User: The target is osmotically inducible protein OsmC from Burkholderiaceae: MRKVVSQFGNGPLQQKLTAGDLHFLSDAEVSKGGEGAGPSPHEYLGAALAACTSMTLKMYSGRKAMNLENAIVTVDIERTNDVEVFSREILLRGNLSPEEKERLLEIADKCPIHKALAGQIQIKTQLVN

The starting design is a 91-residue minibinder: GYLKRFLTRQIRRVLGALAAGATVEQFRDMVEALMDFMQQQIDLESDELRRALRAGDPGEARRERQERRDVQQMRAQAAARAEELLREASQ

Backbone model:
């Protein structure tokens, strides 16, 4: 994948991010000392799961010739008892049978970001010059 | 099929990237992403095959097994070609 780079942006907590030639922002909410100029880090985690889920459903439905017109995925993240709880809601639009909807719900769990978040994660850190 | 046509287009795009002006580093990143994506499709086909076997549907099981083999072969061929291109770029 392209490397994701973050550096200080404008204001107290804003970050300027790149992925190759793509440029985007992250910022803290005003209640947390930022200016709300971009999604928070947690909102990027939610976006990653939501986008991965929707992309996976789109590809799968195409392979099975299902009439999926849209997969609208909403993710909320709450911390409860030191556990990050991801709540994912999926709205399927299209001419789909109940059996097709059930299968698409199962397939949502197989997206790579779902597997990564539900599994073992390693973070290797080094200081570079 | 749908998956095979989609993968054929993506393989062509990735394997042509050096000639289209990508750096060697960009090409390596694109190849890695392609290999990961193809592996995800193989894993999904394996799940579909298991589901067909549990349902006692030998026709569907044959179709899913063949699709998985096709993607496995495409992935291996694309990886081999990418390695050749990387060797040529280092000469």
């Amino acid at each position: 994948m392209r490397k994701v780079v973050s550096q200080f942006g404008n204001g107290p907590l804003q970050q300027k991010l790149t992925a190759g030639d793509l440029h985007f922002l992250s910022d803290a909410e005003v209640s947390k000392g930022g200016e709300g100029a971009g999604p928070s880090p947690h909102e990027y985690l939610g976006a990653a799961l939501a986008a991965c889920t929707s992309m996976t459903l789109k590809m799968y439905s195409g392979r099975k010739a299902m009439n999926l017109e849209n997969a609208i995925v909403t993710v909320d993240i709450e911390r409860t008892n030191d556990v990050e709880v991801f709540s994912r809601e999926i709205l399927l639009r299209g001419n789909l049978s109940p059996e097709e909807k059930e299968r698409l719900l199962e397939i949502a769990d197989k997206c790579p970001i779902h597997k990564a978040l539900a599994g073992q994660i390693q973070i290797k850190t080094q200081l570079v010059n | 099929g749908y998956l095979k046509r989609f993968l054929t287009r993506q393989i062509r795009r990735v394997l042509g990237a050096l000639a289209a002006g990508a750096t060697v580093e960009q090409f390596r990143d694109m190849v890695e992403a392609l290999m990961d994506f193809m592996q995800q499709q193989i894993d999904l086909e394996s799940d579909e095959l298991r589901r067909a076997l549990r349902a006692g549907d030998p026709g569907e099981a044959r179709r899913e097994r063949q699709e998985r083999r096709d993607v496995q072969q495409m992935r291996a061929q694309a990886a081999a070609r990418a390695e050749e291109l990387l060797r040529e770029a280092s000469q």

What does the site look like?

Reply: It is mostly helical and rich in positive charge. The binder's first helix lies against target Met59, Gly62 and Arg63. Its second helix meets target Tyr60, Arg63, Lys64, Arg103, Lys110 and Pro112, along with the target's N-terminus, and its third offers glutamates to target Lys64. All structures and outcomes here are computed predictions, not measurements.

User: Identify the impact of L3V/L44E on binding strength.

Reply: Predicted binding strength drops sharply. In the starting design, binder Leu3 rests against target Arg63, and binder Leu44 against target Lys110. The variant has no reliable bound structure, so its contacts are unknown. Lost hydrophobic packing is a plausible cause, but neither mutation can be blamed individually.

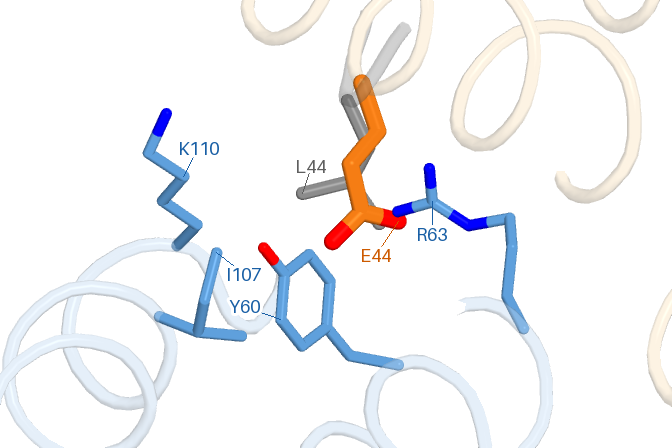
L44E is shown near target Tyr60, Arg63, Ile107 and Lys110, with the old side chain gray, the new one orange and target residues blue. Throughout, dashed lines are the polar contacts of just the one model drawn; the text counts only contacts that most of the models share.

User: Does L44Y/E48Y hold the target more firmly than the starting design does?

Reply: No, far less firmly, by prediction. Besides replacing binder Leu44, this removes binder Glu48, which hydrogen-bonds to target Tyr60 and forms salt bridges with target Lys64 and Arg103. The variant cannot be placed with confidence. Added bulk, lost charge or both could be responsible.

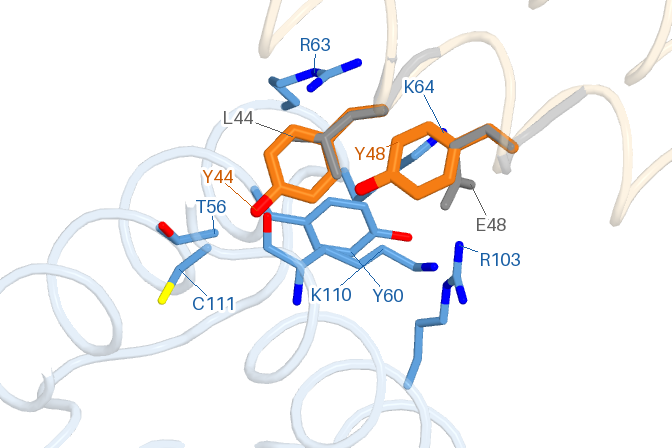
L44Y/E48Y is laid onto the earlier pose, near target Tyr60, Lys64, Arg103 and Lys110.

User: How does E45L stack up against the starting design?

Reply: Far ahead in predicted binding, so it becomes the best design so far. Binder Glu45 both touches target Arg63 and pairs with its charge. Leucine keeps the packing, while binder Glu67 gains a salt bridge to that arginine. Binder Glu25 loses its bridge to target Lys3, and binder Glu48 its packing against target Lys64. Arginine has a hydrocarbon stem and a charged tip, and giving each its own partner may outweigh those losses.

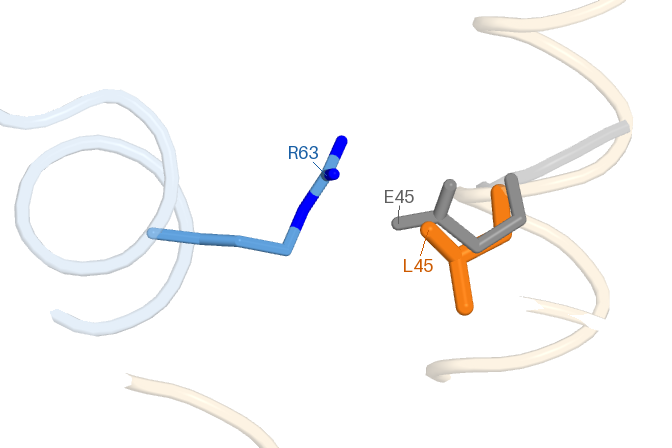
E45L is shown beside target Arg63.

User: With E45L carried forward, in what direction, if any, does D29L move binding?

Reply: Downward, in the prediction. Binder Asp29 lies against target Met1, whereas leucine only grazes it. The added hydrophobic surface apparently finds little to cover.

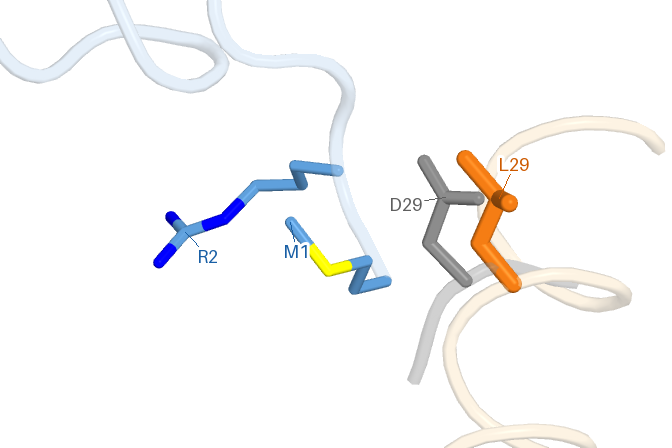
D29L is shown with target Met1 and Arg2.

User: Is L44Y/E64R an upgrade?

Reply: No, a large predicted downgrade. Binder Leu44 meets target Lys110, and binder Glu64 bridges to target Arg63 and Lys64. Tyrosine might crowd the interface and arginine might repel those basic residues, but the variant has no dependable pose and the two effects cannot be separated.

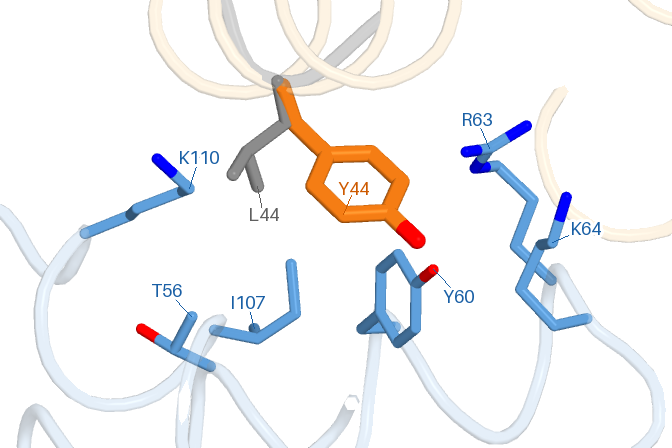
L44Y is laid onto the earlier pose, near target Thr56, Tyr60, Ile107 and Lys110.

User: Explain briefly how E64D changes binding.

Reply: It erodes predicted binding. The shorter aspartate keeps the salt bridge to target Arg63 but loses the one to Lys64, suggesting that reach matters here. Binder Asp47 also loses its bridge to target Arg103. New contacts from binder Tyr2 to target Met59 and binder Arg51 to target Glu106 do not appear to compensate.

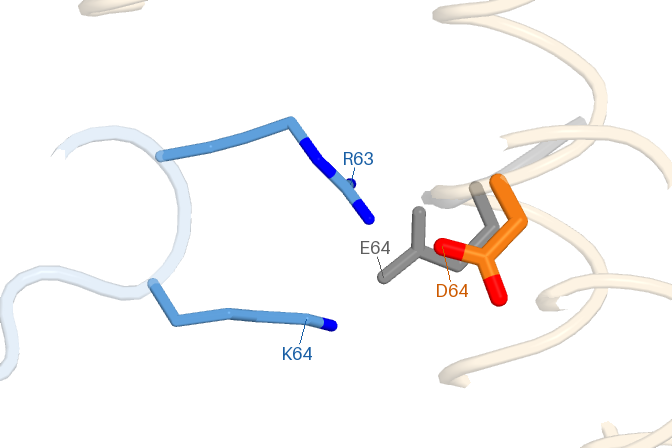
E64D is shown with target Arg63 and Lys64.

User: What is the impact of D29W on binding strength?

Reply: Predicted strength is about the same, and the mutation is not kept. Binder Asp29 contacts target Met1, while tryptophan settles against target Arg2 instead. One peripheral contact may simply substitute for another.

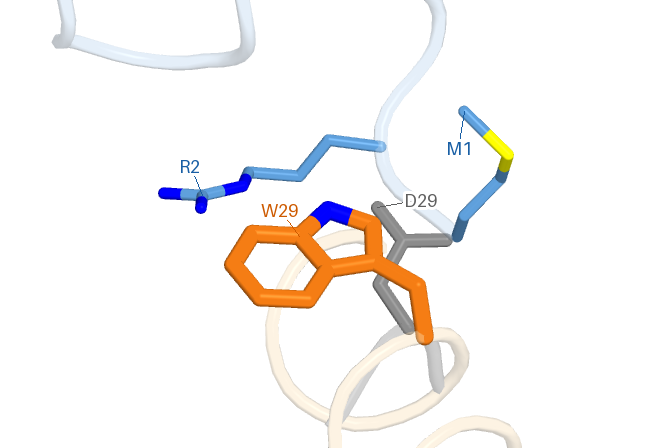
D29W is shown with target Met1 and Arg2.

User: I'm curious whether E48P holds the target more firmly than the best design so far.

Reply: No, it is expected to bind far less firmly. Proline cannot reproduce binder Glu48's hydrogen bond to target Tyr60 or its bridges to target Lys64 and Arg103, and it may also distort the binder's second helix. No trustworthy bound arrangement emerges.

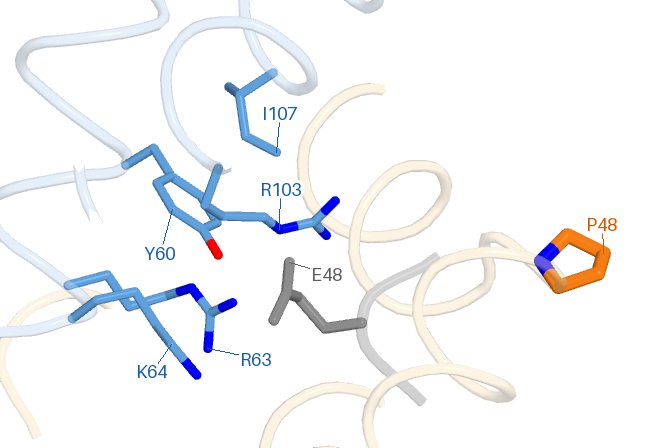
E48P is laid onto the earlier pose, near target Tyr60, Lys64 and Arg103.

User: How does L3Q/E32F compare with the best design so far?

Reply: Far behind it in modelled binding. Glutamine at binder position 3 still touches target Arg63, as leucine does. Binder Glu32 hydrogen-bonds to the backbone of target Met1, but phenylalanine finds no steady partner. Binder Tyr2 also loses contact with target Arg63, and binder Asp29 with target Met1. Either mutation could drive the decline.

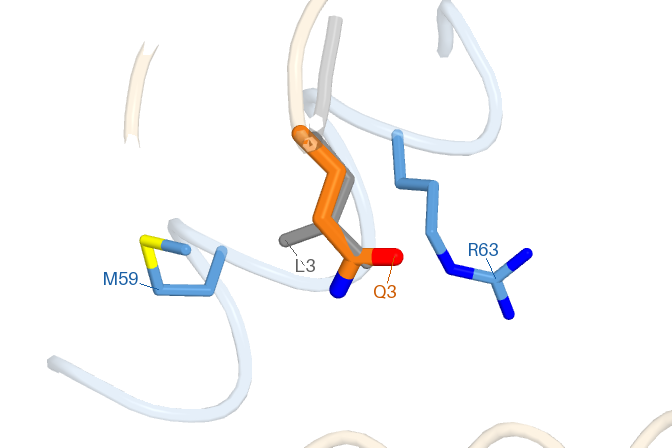
L3Q is shown with target Met59 and Arg63.

User: Which way, if any, does Y2T move binding?

Reply: Downward, as computed. Binder Tyr2 lies across target Gly62 and Arg63, while threonine merely brushes Gly62. Glycine leaves an open patch on a helix, which a broad ring probably covers better than a short side chain can.

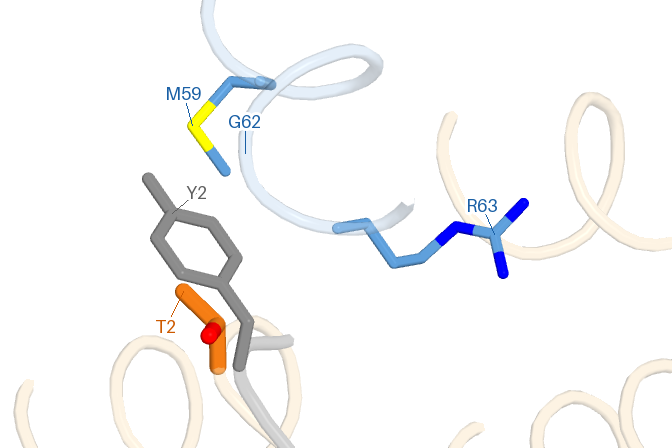
Y2T is shown with target Met59, Gly62 and Arg63.

User: Is D47Q an upgrade?

Reply: No, a predicted downgrade. Binder Asp47 forms salt bridges with target Arg103 and Lys110. Neutral glutamine stays against Lys110 but makes neither bridge, which points to the value of the charge. Elsewhere, binder Tyr2 gains contact with target Met59, and binder Asp29 leaves target Met1.

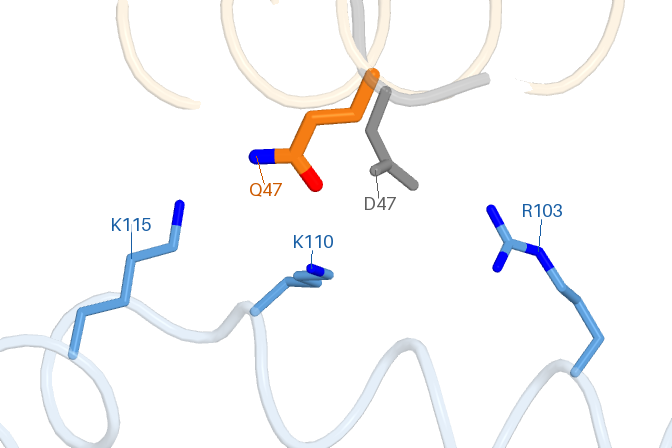
D47Q is shown with target Arg103, Lys110 and Lys115.

User: How does D47W change binding?

Reply: It weakens predicted binding. Tryptophan spreads over target Arg103, Glu106, Ile107 and Lys110, but gives up both of the aspartate's salt bridges. New bridges form from binder Glu48 to target Arg63 and binder Arg51 to target Glu106. Even with these, broader packing seems a poor trade for the acid at position 47.

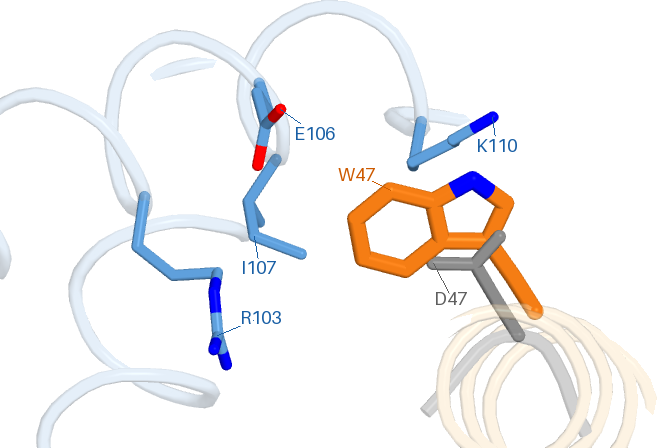
D47W is shown with target Arg103, Glu106, Ile107 and Lys110.

User: Identify the impact of R51I on binding strength.

Reply: Computed binding strength falls steeply. Binder Arg51 lies against target Arg103 despite their like charges, while isoleucine touches target Glu106 instead. Binder Asp47 swaps its bridge from target Arg103 to Lys115, and binder Phe37 and Asp29 lose contact with target Met59 and Met1, respectively. The arginine may help seat the helix, so an apparent charge conflict is not always worth removing.

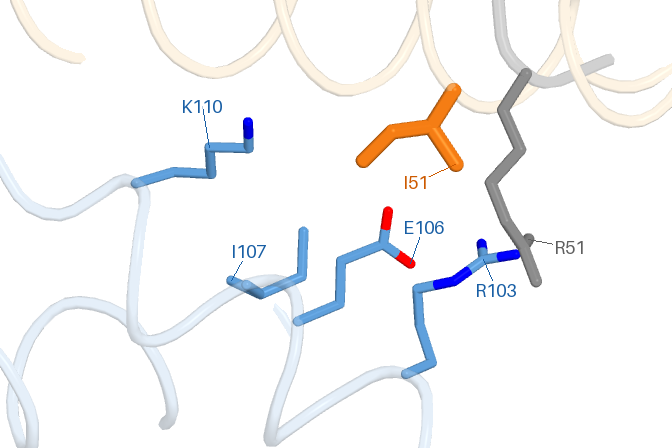
R51I is shown with target Arg103, Glu106, Ile107 and Lys110.

User: Does L44K leave the target bound more firmly?

Reply: No, much less firmly in the prediction, and its placement is uncertain. Binder Leu44 offers a nonpolar surface to target Lys110. Lysine would put a positive charge there, plausibly adding repulsion while spoiling the packing.

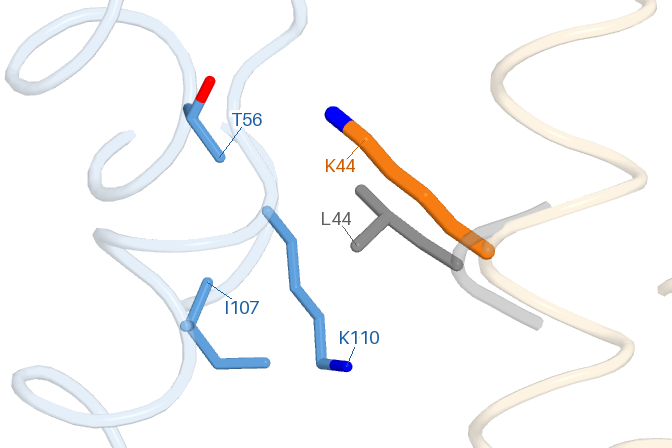
L44K is shown with target Thr56, Ile107 and Lys110.

User: How does L44F stack up against the best design so far?

Reply: Behind it in predicted binding. Phenylalanine keeps leucine's contact with target Lys110 and adds target Tyr60 and Ile107. However, binder Leu45 comes away from target Arg63, and binder Asp47 trades target Arg103 for Lys115. The ring seems to gain its contacts at its neighbors' expense.

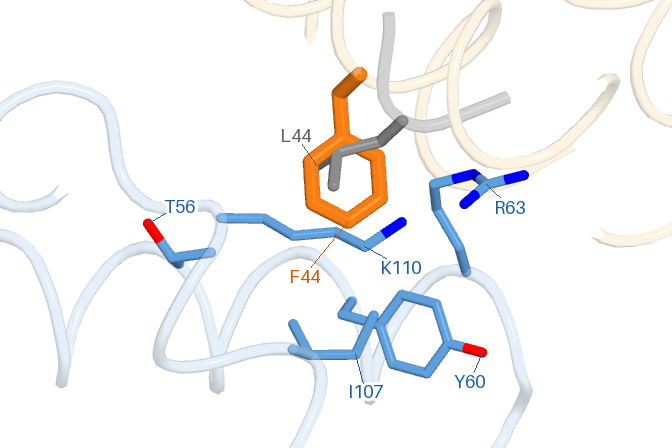
L44F is shown with target Tyr60, Arg63, Ile107 and Lys110.

User: In what direction, if any, does L45W move binding?

Reply: Sharply downward, as modelled. Like leucine, tryptophan rests on target Arg63, but binder Tyr2 and Leu3 both lose their hold on that residue. The large ring may prevent the binder's first helix from sharing the arginine.

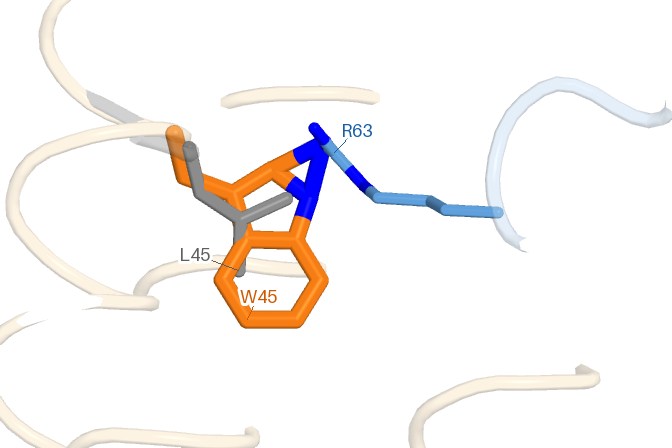
L45W is shown beside target Arg63.

User: Is E48D an upgrade?

Reply: Yes, a predicted upgrade, and it joins E45L in the best design so far. Aspartate preserves the glutamate's hydrogen bond and packing with target Tyr60 and its bridges to target Lys64 and Arg103, then adds a bridge to target Arg63. Binder Glu25 also regains its pairing with target Lys3. The shorter side chain probably centers the charge better among the three basic residues.

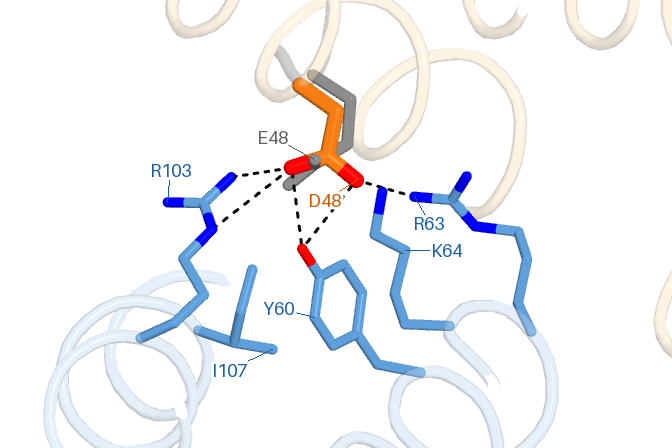
E48D is shown with target Tyr60, Arg63, Lys64 and Arg103.

User: Explain how Q40F/L45I changes binding in that design.

Reply: It boosts predicted binding, and both mutations are carried forward. Binder Gln40 touches target Pro112, whereas phenylalanine covers target Thr56, Lys110, Cys111 and Pro112. Isoleucine keeps leucine's contact with target Arg63, and binder Asp48 gains packing against target Lys64. The ring's wider nonpolar contact is a plausible explanation, but this trial does not isolate either mutation.

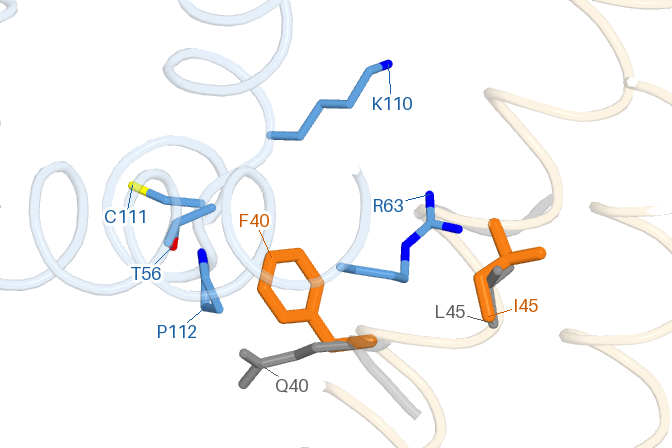
Q40F/L45I is shown with target Thr56, Arg63, Lys110, Cys111 and Pro112.

User: What is the impact of Q41L on binding strength?

Reply: Expected binding strength decreases greatly. Binder Gln41 only skims target Met59, and leucine makes no lasting target contact. Packing is lost between binder Tyr2 and target Met59, binder Phe40 and target Lys110, and binder Asp48 and target Lys64. That suggests a wider shift, though position 41's own contacts do not explain so large an effect.

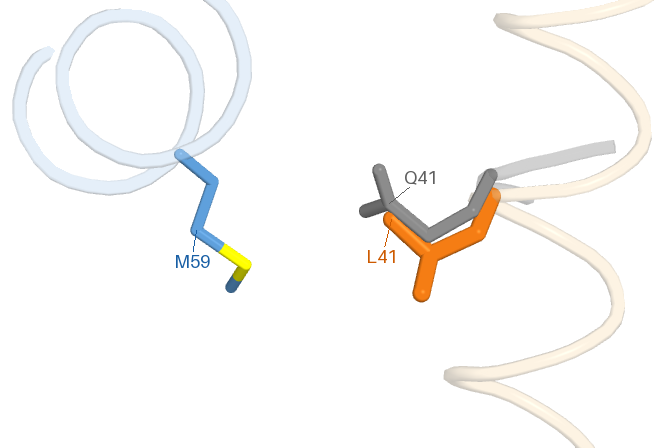
Q41L is shown beside target Met59.

User: Which design is best overall?

Reply: The one carrying Q40F/E45I/E48D relative to the start, which is predicted to bind far better than the starting design, with a confidently modelled interface. Its sequence is: GYLKRFLTRQIRRVLGALAAGATVEQFRDMVEALMDFMQFQIDLISDDLRRALRAGDPGEARRERQERRDVQQMRAQAAARAEELLREASQ

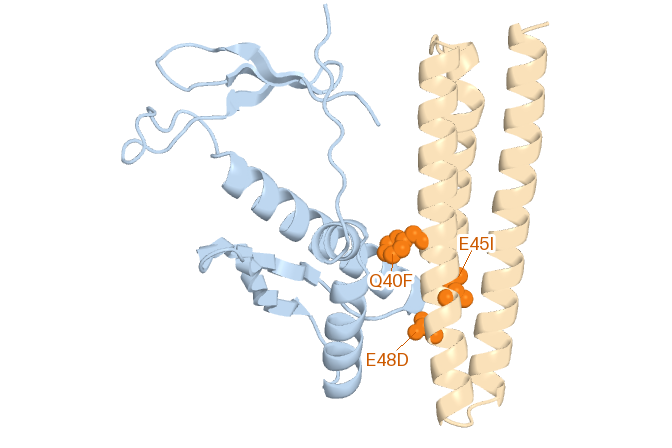
The final complex is shown with the target pale blue, the binder pale orange and the side chains that differ from the start as orange spheres.

User: What does this target want from a binder?

Reply: The predictions favor well-placed acids facing the target's basic residues. On the binder, that means aspartate at 47 for target Arg103 and Lys110, aspartate at 48 for target Tyr60, Arg63, Lys64 and Arg103, and the longer glutamate at 64 for target Arg63 and Lys64.

Beside those charges, they favor medium-sized aliphatic side chains: binder Leu44 against target Lys110, and leucine or isoleucine at binder position 45 against target Arg63. Rings fit on the flanks, with binder Tyr2 over target Gly62 and binder Phe40, assessed only together with Ile45, by target Pro112.

The predictions also favor keeping binder Gln41 and Arg51, and avoiding charge or rings at 44, tryptophan at 45, neutral replacements at 47 and proline at 48. Extra contact at one position tends not to pay when it displaces salt bridges or packing nearby.